# Editing a minibinder against the bS18 alanine N-acetyltransferase

The target was a gammaproteobacterial enzyme that acetylates the N-terminal alanine of ribosomal protein bS18.

Target sequence: MSARSVDLYNITPMTINDLDEVYELELASYSFPWTKEILRDCILYNYNSFSVFFNNELIGYIISKITYPETHILNLTVNTAFRRKGIGQSLINLVINDAKLRKSEDIILEVRASNNEAQALYHKLKFKSIGIRRGYYESENGREDAYVLKLSL

The site combined helices, strands and loops, and was rich in aromatic and acidic residues. The binder was a two-helix, 70-residue miniprotein.

Starting sequence: DDDDDDESNSKKFKFLLKKMDDLEEEFEEILEEFKESGGGNEEELKYLKKAFHRAMSELMRPLRKLLRNR

The predicted pose of the binder on its target:
């Protein structure tokens, strides 16, 4: 018998019923959150997105666009109280599996240069840096660079 | 600047999503036709894939600009 790090939470496809909770977590997680309208549009256009629930509370989500030949991870969010439990990795692995089924060749994402935790996760999952988008992100006193990361499938 | 007019940015975002869906649908139709005709040579298929990739990337660039404020 082996311990399962994820047996206390449930990952489901994101639906419009999740929108209010997704937006609440987005607002709580970022200084420059997406708008509710953008989140709604991602759900309505059936982006490859998943929600994570613990005791009926939404605690994380991933929003991606899977195309041939490439997949884009656009938003990955985990409630800070639930980090370091493998939830981020589980969400990314779901996107990887779906991208492979859809014959995507690569997964591409951007990440803030200052976000060392996310970068460590992506590198653990074998994403490689392929470039820098200078001044890509808004920051409190200016702009912040993004690293562009790629996973070959 | 893009955040100053949320309604206009939402309309731009929806437009880009629609164009990306239309492009994907067009490419899937081309691939199906290619497959049904017994396939062309492998070089022709690689060219079609690269052309689609470039077109999708040109739509993703402005889309990501609208999303960059996280």
């Amino acid at each position: 018998m082996s311990a399962r790090s994820v047996d206390l939470y449930n990952i489901t496809p994101m639906t419009i019923n999740d929108l209010d909770e997704v937006y609440e977590l987005e607002l709580a997680s970022y200084s420059f959150p997406w708008t509710k309208e953008i989140l709604r549009d991602c759900i309505l256009y059936n982006y490859n997105s998943f929600s994570v629930f613990f005791n009926n509370e939404l605690i994380g989500y991933i929003i991606s666009k899977i195309t041939y030949p490439e997949t884009h991870i656009l938003n990955l969010t985990v409630n800070t109280a639930f980090r370091r439990k493998g939830i981020g990795q589980s969400l990314i692995n779901l996107v990887i599996n779906d991208a492979k089924l859809r014959k995507s060749e690569d997964i591409i994402l951007e990440v803030r240069a200052s976000n060392n935790e996310a970068q460590a996760l992506y590198h653990k999952l074998k994403f490689k840096s392929i470039g820098i988008r200078r001044g890509y992100y808004e920051s409190e006193n200016g702009r912040e660079d993004a690293y562009v990361l790629k996973l070959s499938l | 600047d893009d955040d100053d007019d949320d309604e206009s940015n939402s309309k731009k975002f929806k437009f880009l999503l629609k164009k990306m869906d239309d492009l994907e649908e067009e490419f899937e139709e081309i691939l199906e036709e290619f497959k049904e005709s017994g396939g062309g040579n492998e070089e022709e298929l690689k060219y079609l894939k690269k052309a689609f990739h470039r077109a999708m990337s040109e739509l993703m660039r402005p889309l990501r600009k609208l999303l960059r404020n996280r």

All structures and binding changes here came from computation, not the bench. Each step was compared with the best design so far, called the reference. Edited residues are the binder's, and the residues they contact are the target's.

## F13M/L67A

Phe13 packed against Ile38, Asp41 and Cys42, and Leu67 against Trp34, Ile38 and Leu74. The pair was predicted to harm binding and was dropped. No reliable pose emerged; either edit may have weakened the hydrophobic cover over the target's Ile38.

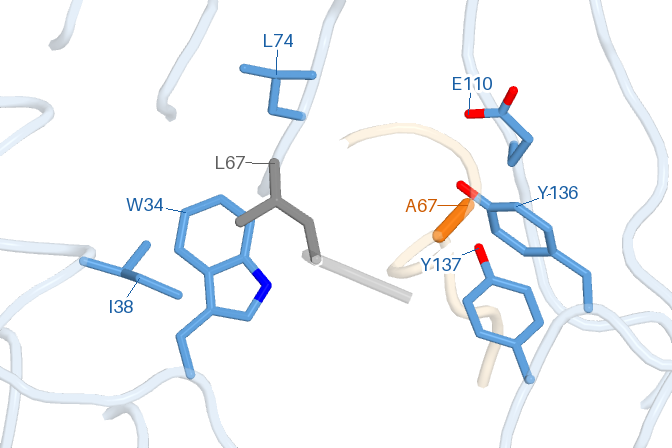
L67A overlaid on the earlier pose near Trp34, Ile38 and Leu74, with the old side chain gray, the new orange and target residues blue. Each close-up shows one of several predicted models, with close polar atoms joined by dashes; a bond that most other predictions lack is treated as absent in the text.

## L17I/R64Y

Leu17 touched Asp41, Tyr45 and Tyr47, while Arg64 hydrogen-bonded to His72 and paired with Glu110. With these edits, modelled engagement matched the reference, which stayed. Ile17 kept only Tyr45. Tyr64 retained the His72 bond and added packing on Leu74 and Tyr136, perhaps offsetting the lost salt bridge.

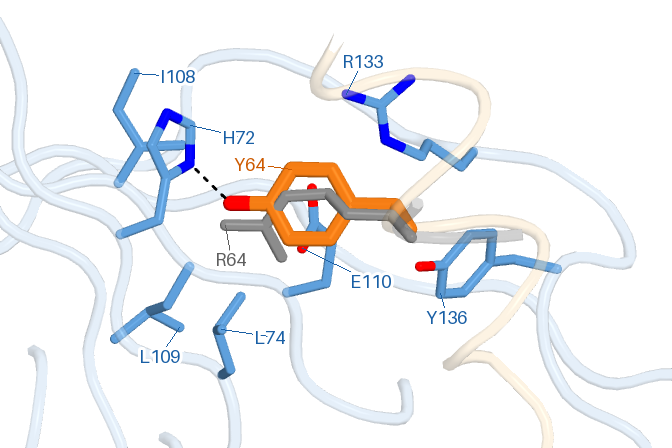
R64Y beside the target's His72, Leu74, Glu110 and Tyr136.

## M60Q/R70M

Met60 lay against His72. Arg70 paired with Glu26 and hydrogen-bonded to Tyr30 and Asn75. The edits seemed unfavorable to predicted binding and were discarded. The pose was uncertain, but methionine could not have supplied arginine's charge.

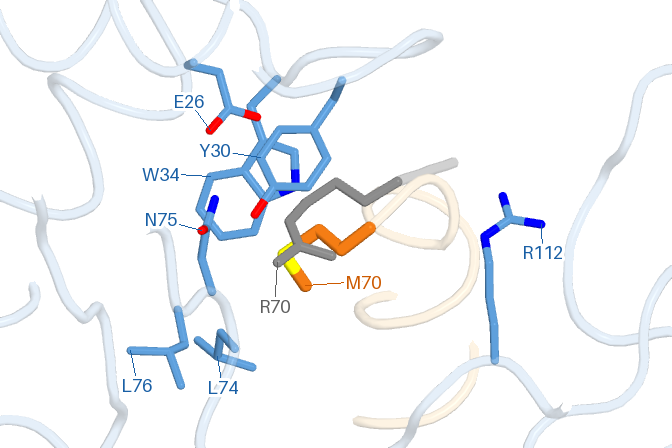
R70M near the target's Glu26, Tyr30, Trp34 and Asn75.

## K14N/N69E

Lys14 rested on Asp41, close to the like-charged Arg40; Asn69 merely grazed the target's loops. This binder was expected to stick as well as the reference and did not replace it. Asn14 gained a hydrogen bond to Asp41, but two salt bridges disappeared elsewhere, possibly cancelling any benefit.

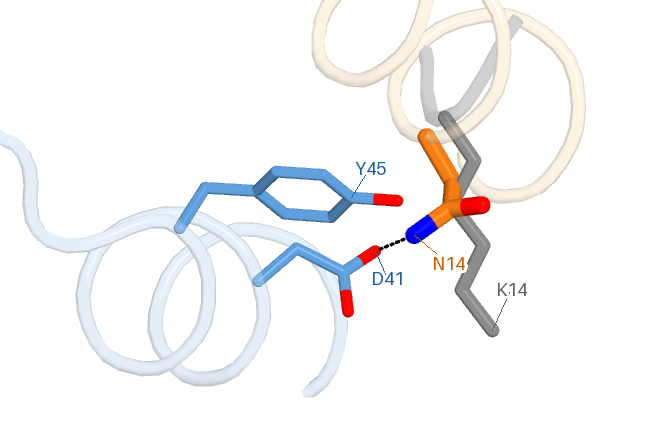
K14N beside the target's Asp41 and Tyr45.

## K18Q/E24D

Lys18 brushed Tyr45, and Glu24 formed a salt bridge with Lys65. For predicted binding the pair was inconsequential, and the reference stood. The shorter Asp24 lost the bridge, suggesting it was dispensable here.

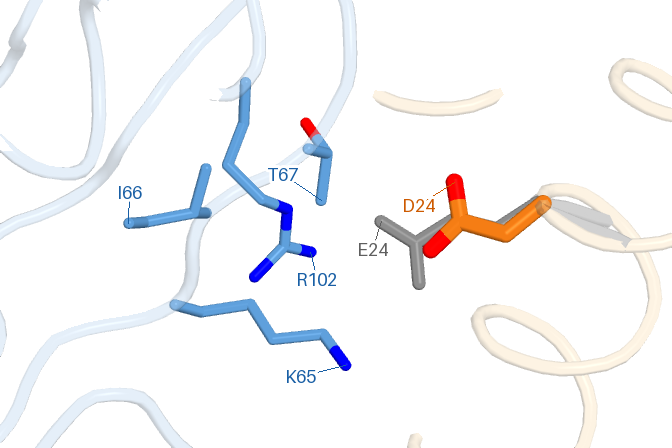
E24D near the target's Lys65 and Thr67.

## M60G/R70L

These edits replaced Met60, on His72, and Arg70, with its polar network around Glu26. Modelled engagement was far worse, and they were dropped. No dependable pose remained. Glycine tends to loosen helices and leucine cannot pair with an acid, so either could have been responsible.

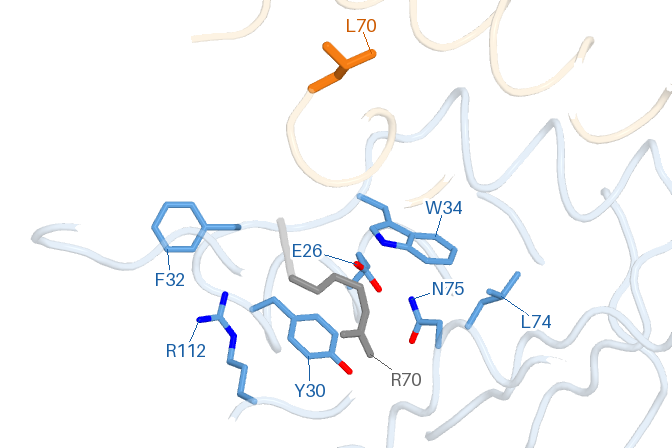
R70L overlaid on the earlier pose near the target's Glu26, Tyr30 and Trp34.

## D5R/M56I

Asp5 had no steady partner, and Met56 packed on Thr67. The combination appeared favorable in the prediction and became the reference. Arg5 just reached Glu138, Ile56 made no steady contact, and the binder's Asp6 and Ser10 picked up Thr35. Swapping an acid for a base may have suited this acidic surface.

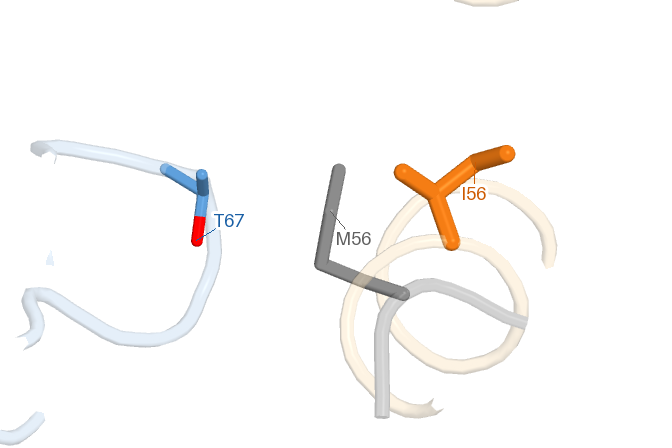
M56I beside the target's Thr67.

## D21Q/L67I

Asp21 lay against Tyr45, and Leu67 against Trp34 and Ile38. The variant was computed to stick about as well as the reference, which was retained. Gln21 kept Tyr45, while Ile67 covered the same patch plus Leu74, as might be expected of a similarly sized aliphatic residue.

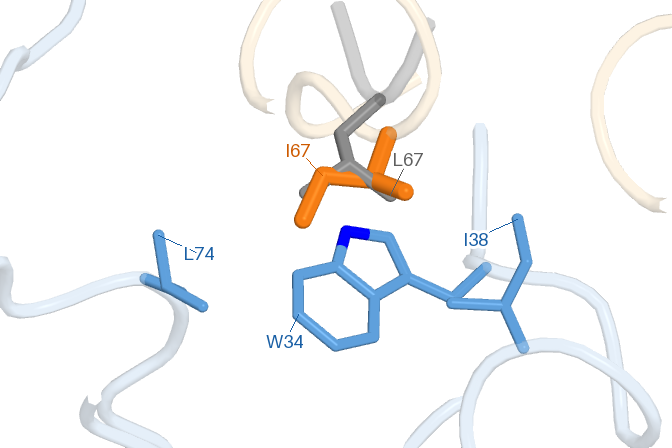
L67I against the target's Trp34, Ile38 and Leu74.

## R54K/R68L

Arg54 skimmed Tyr68 and Pro69. Arg68 packed on Tyr136, near the positive Arg143. The pair was predicted to be very harmful and was discarded. Without a trustworthy pose the cause was unclear, though the less conservative R68L was the likelier suspect.

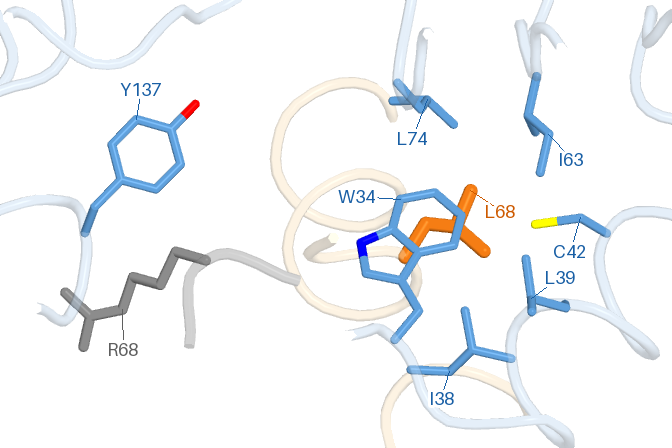
R68L overlaid on the earlier pose near the target's Trp34, Leu74 and Tyr137.

## K46I/R68Y

Lys46 made only slight contact with Tyr68, and Arg68 still lay on Tyr136. With both replaced, predicted engagement fell far below the reference, which stayed. Again no pose was convincing. Two such results suggested that position 68 disliked bulky, largely nonpolar side chains.

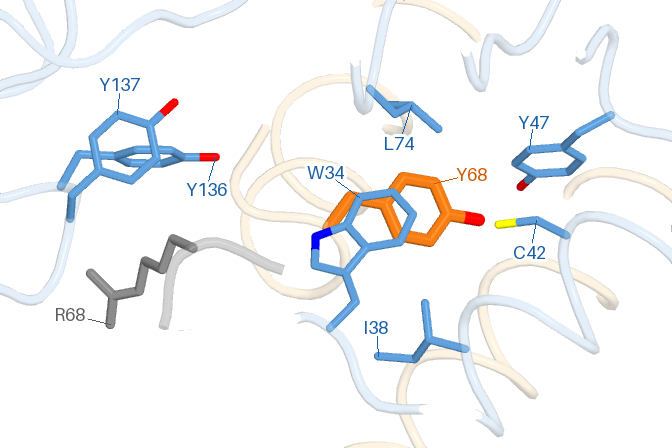
R68Y overlaid on the earlier pose near the target's Trp34, Tyr136 and Tyr137.

## S57R/R68A

Ser57 hydrogen-bonded to Glu70 and His72; Arg68 sat between Tyr136 and Arg143. These edits seemed to favor modelled binding and were carried forward. Arg57 formed a salt bridge with Glu70, and Ala68 packed on Tyr136 and Tyr137. Alanine plausibly removed charge repulsion without the awkward shape of leucine or tyrosine, although either edit could have provided the gain.

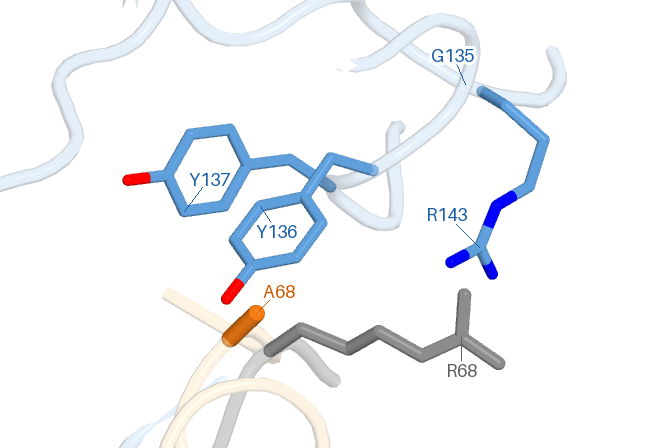
R68A beside the target's Tyr136, Tyr137 and Arg143.

## M60Q/R64F

Met60 touched His72, and Arg64 bonded to His72 and Glu110. The resulting binder was expected to stick less well and was dropped. The pose shifted: Phe64 settled among Trp34, Ile38, Cys42 and Leu74, and Gln60 left His72. Unlike arginine or tyrosine, phenylalanine offered His72 no side-chain hydrogen bond, which may have mattered.

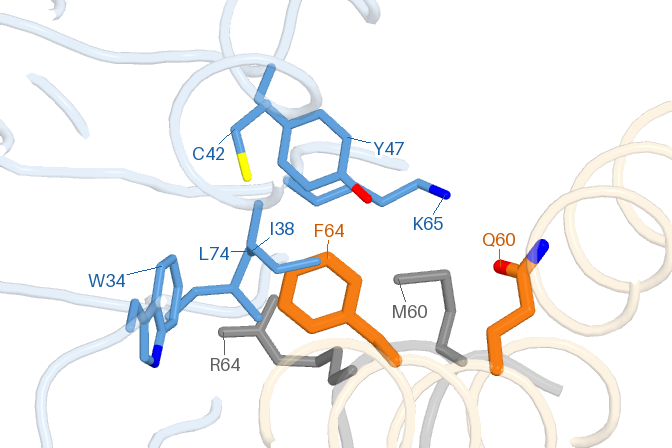
R64F/M60Q, with the old binder overlaid on the new pose, near the target's Trp34, Ile38, Lys65 and Leu74.

## D6R/H53E

Asp6 packed on Thr35, and His53 on Tyr68 and Pro69. For predicted binding the pair was beneficial, making a new reference. Both positions kept their packing, and Glu53 added a hydrogen bond to Tyr68 despite nearing Glu105. That bond or the more positive amino terminus may have helped.

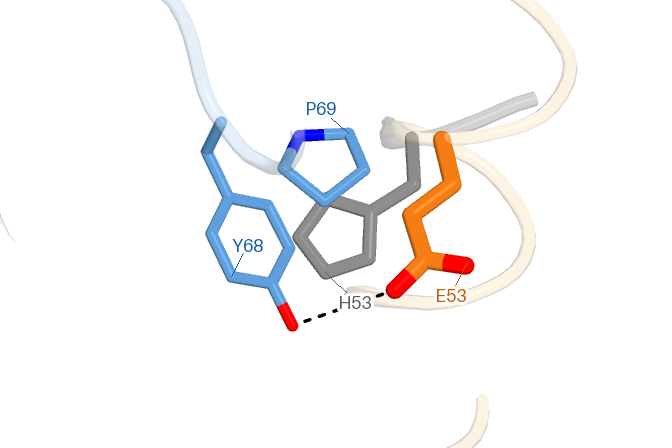
H53E against the target's Tyr68 and Pro69.

## D2R/S8R/R61D

None of Asp2, Ser8 or Arg61 had a steady contact. With the edits in place, the target was engaged better in the model, and all three were kept. Arg2 packed on Phe32, Asp61 just reached Arg133, and Arg8 stayed free. The new aromatic contact and better charge matching were both plausible contributors.

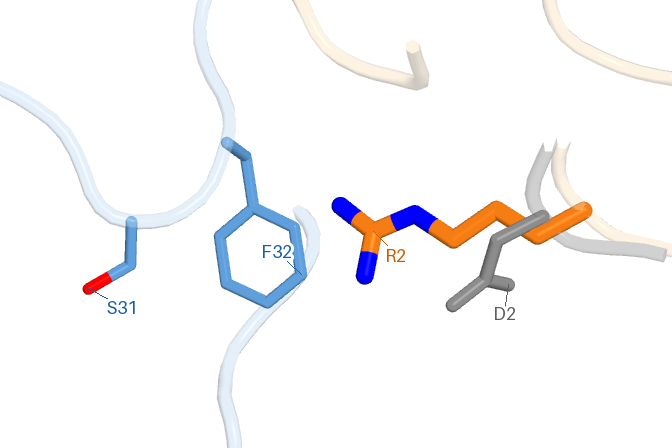
D2R beside the target's Ser31 and Phe32.

## F27L/R70Q

Phe27 grazed Tyr68, while Arg70 paired with Glu26 and packed on Pro33 and Trp34. The change looked unfavorable to computed binding and was not kept. Leu27 had no steady partner. Gln70 packed on Trp34 and Ile38 but lost the salt bridge, a likely cost.

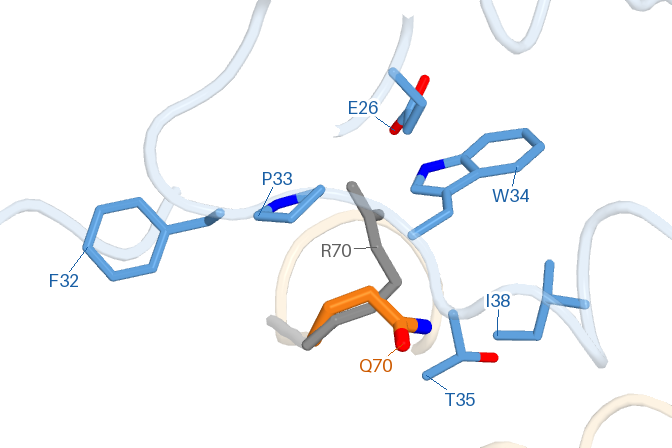
R70Q near the target's Glu26, Trp34 and Ile38.

## F52Q/R70Q

Phe52 packed on Tyr68, and Arg70 again began paired with Glu26. This binder was predicted to stick worse than the reference, which remained. Gln52 lost its contact and Gln70 kept only Trp34. The shared edit pointed to Arg70, although both variants also removed a phenylalanine near the target's Tyr68.

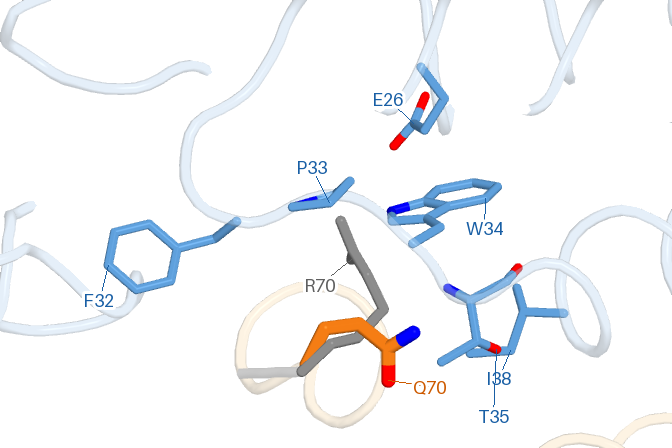
R70Q near the target's Glu26, Pro33 and Trp34.

## L67F/N69K

Leu67 covered Trp34, Ile38 and Leu74, and Asn69 hydrogen-bonded to Arg143. The pair was very harmful to modelled binding and was discarded. Phe67 kept the same partners, Lys69 lost the hydrogen bond, and the binder's first helix let go of Thr35. An oversized ring or a positive charge near Arg143 could have been the cause.

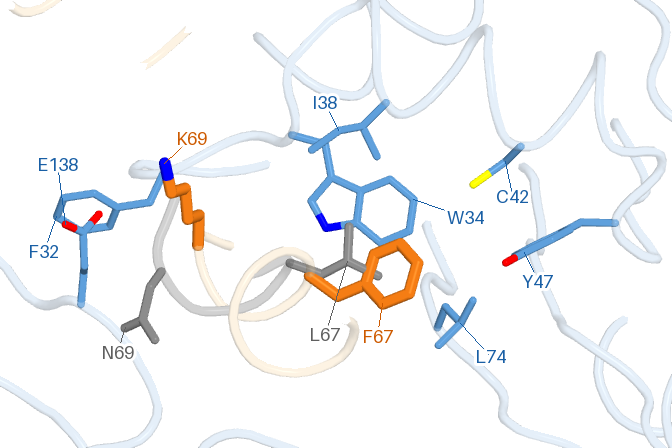
L67F/N69K near the target's Trp34, Ile38, Leu74 and Glu138.

## L17A/M20I

Leu17 touched Asp41, Tyr45 and Tyr47; Met20 barely reached Lys65. With these edits, predicted engagement surpassed the reference, and they were kept. Ala17 retained only Tyr45, and Ile20 remained marginal. The binder's Phe13 gained Tyr47 and its Lys14 paired with Asp41, so the smaller residue may have let the helix settle.

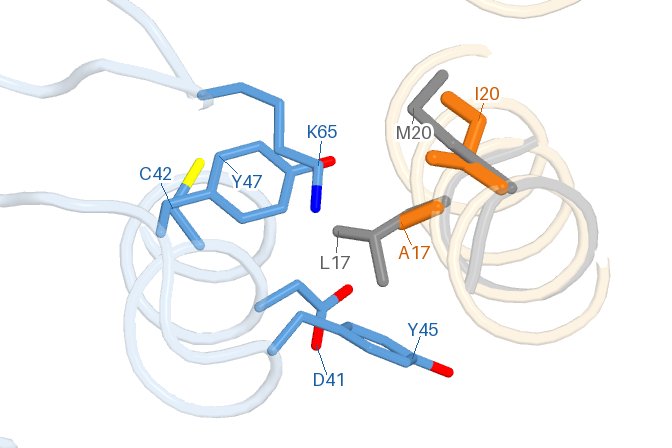
L17A/M20I near the target's Asp41, Tyr45, Tyr47 and Lys65.

## The resulting design

That last reference was the best overall, with a confidently modelled interface and far better predicted binding than the start. It carried D2R/D5R/D6R/S8R/L17A/M20I/H53E/M56I/S57R/R61D/R68A.

Final sequence: DRDDRRERNSKKFKFLAKKIDDLEEEFEEILEEFKESGGGNEEELKYLKKAFERAIRELMDPLRKLLANR

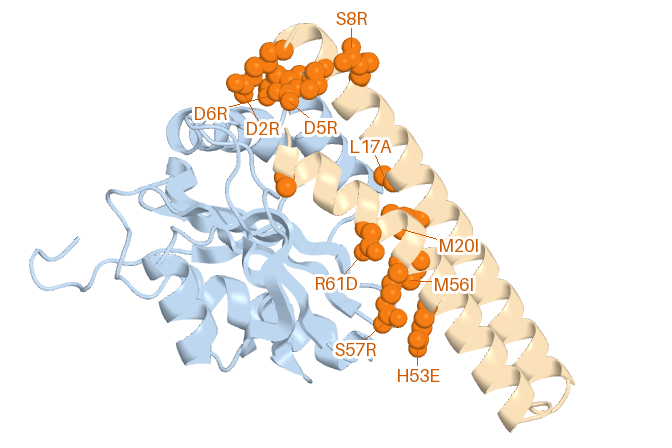
The final complex, with the target pale blue, the binder pale orange and side chains that differ from the start as orange spheres.

## What the target wanted

Edits always came in groups, so preferences at single positions were inferences. The predictions favored hydrophobic cover over the target's Trp34, Ile38 and Leu74, with leucine or isoleucine at binder position 67 and Phe13 alongside on Ile38. The binder's Met60 and a hydrogen-bonding arginine or tyrosine at 64 served the target's His72, while Phe52 and Glu53 held its Tyr68.

They also favored matching the target's acids: binder Arg70 to Glu26, Arg57 to Glu70 and Arg5 to Glu138, within an arginine-rich amino terminus. Alanine suited binder positions 17 and 68.

The predictions argued against leucine or tyrosine at 68 and against replacing Arg70 or Met60. Less certainly, they disfavored alanine or phenylalanine at 67, phenylalanine at 64 and lysine at 69.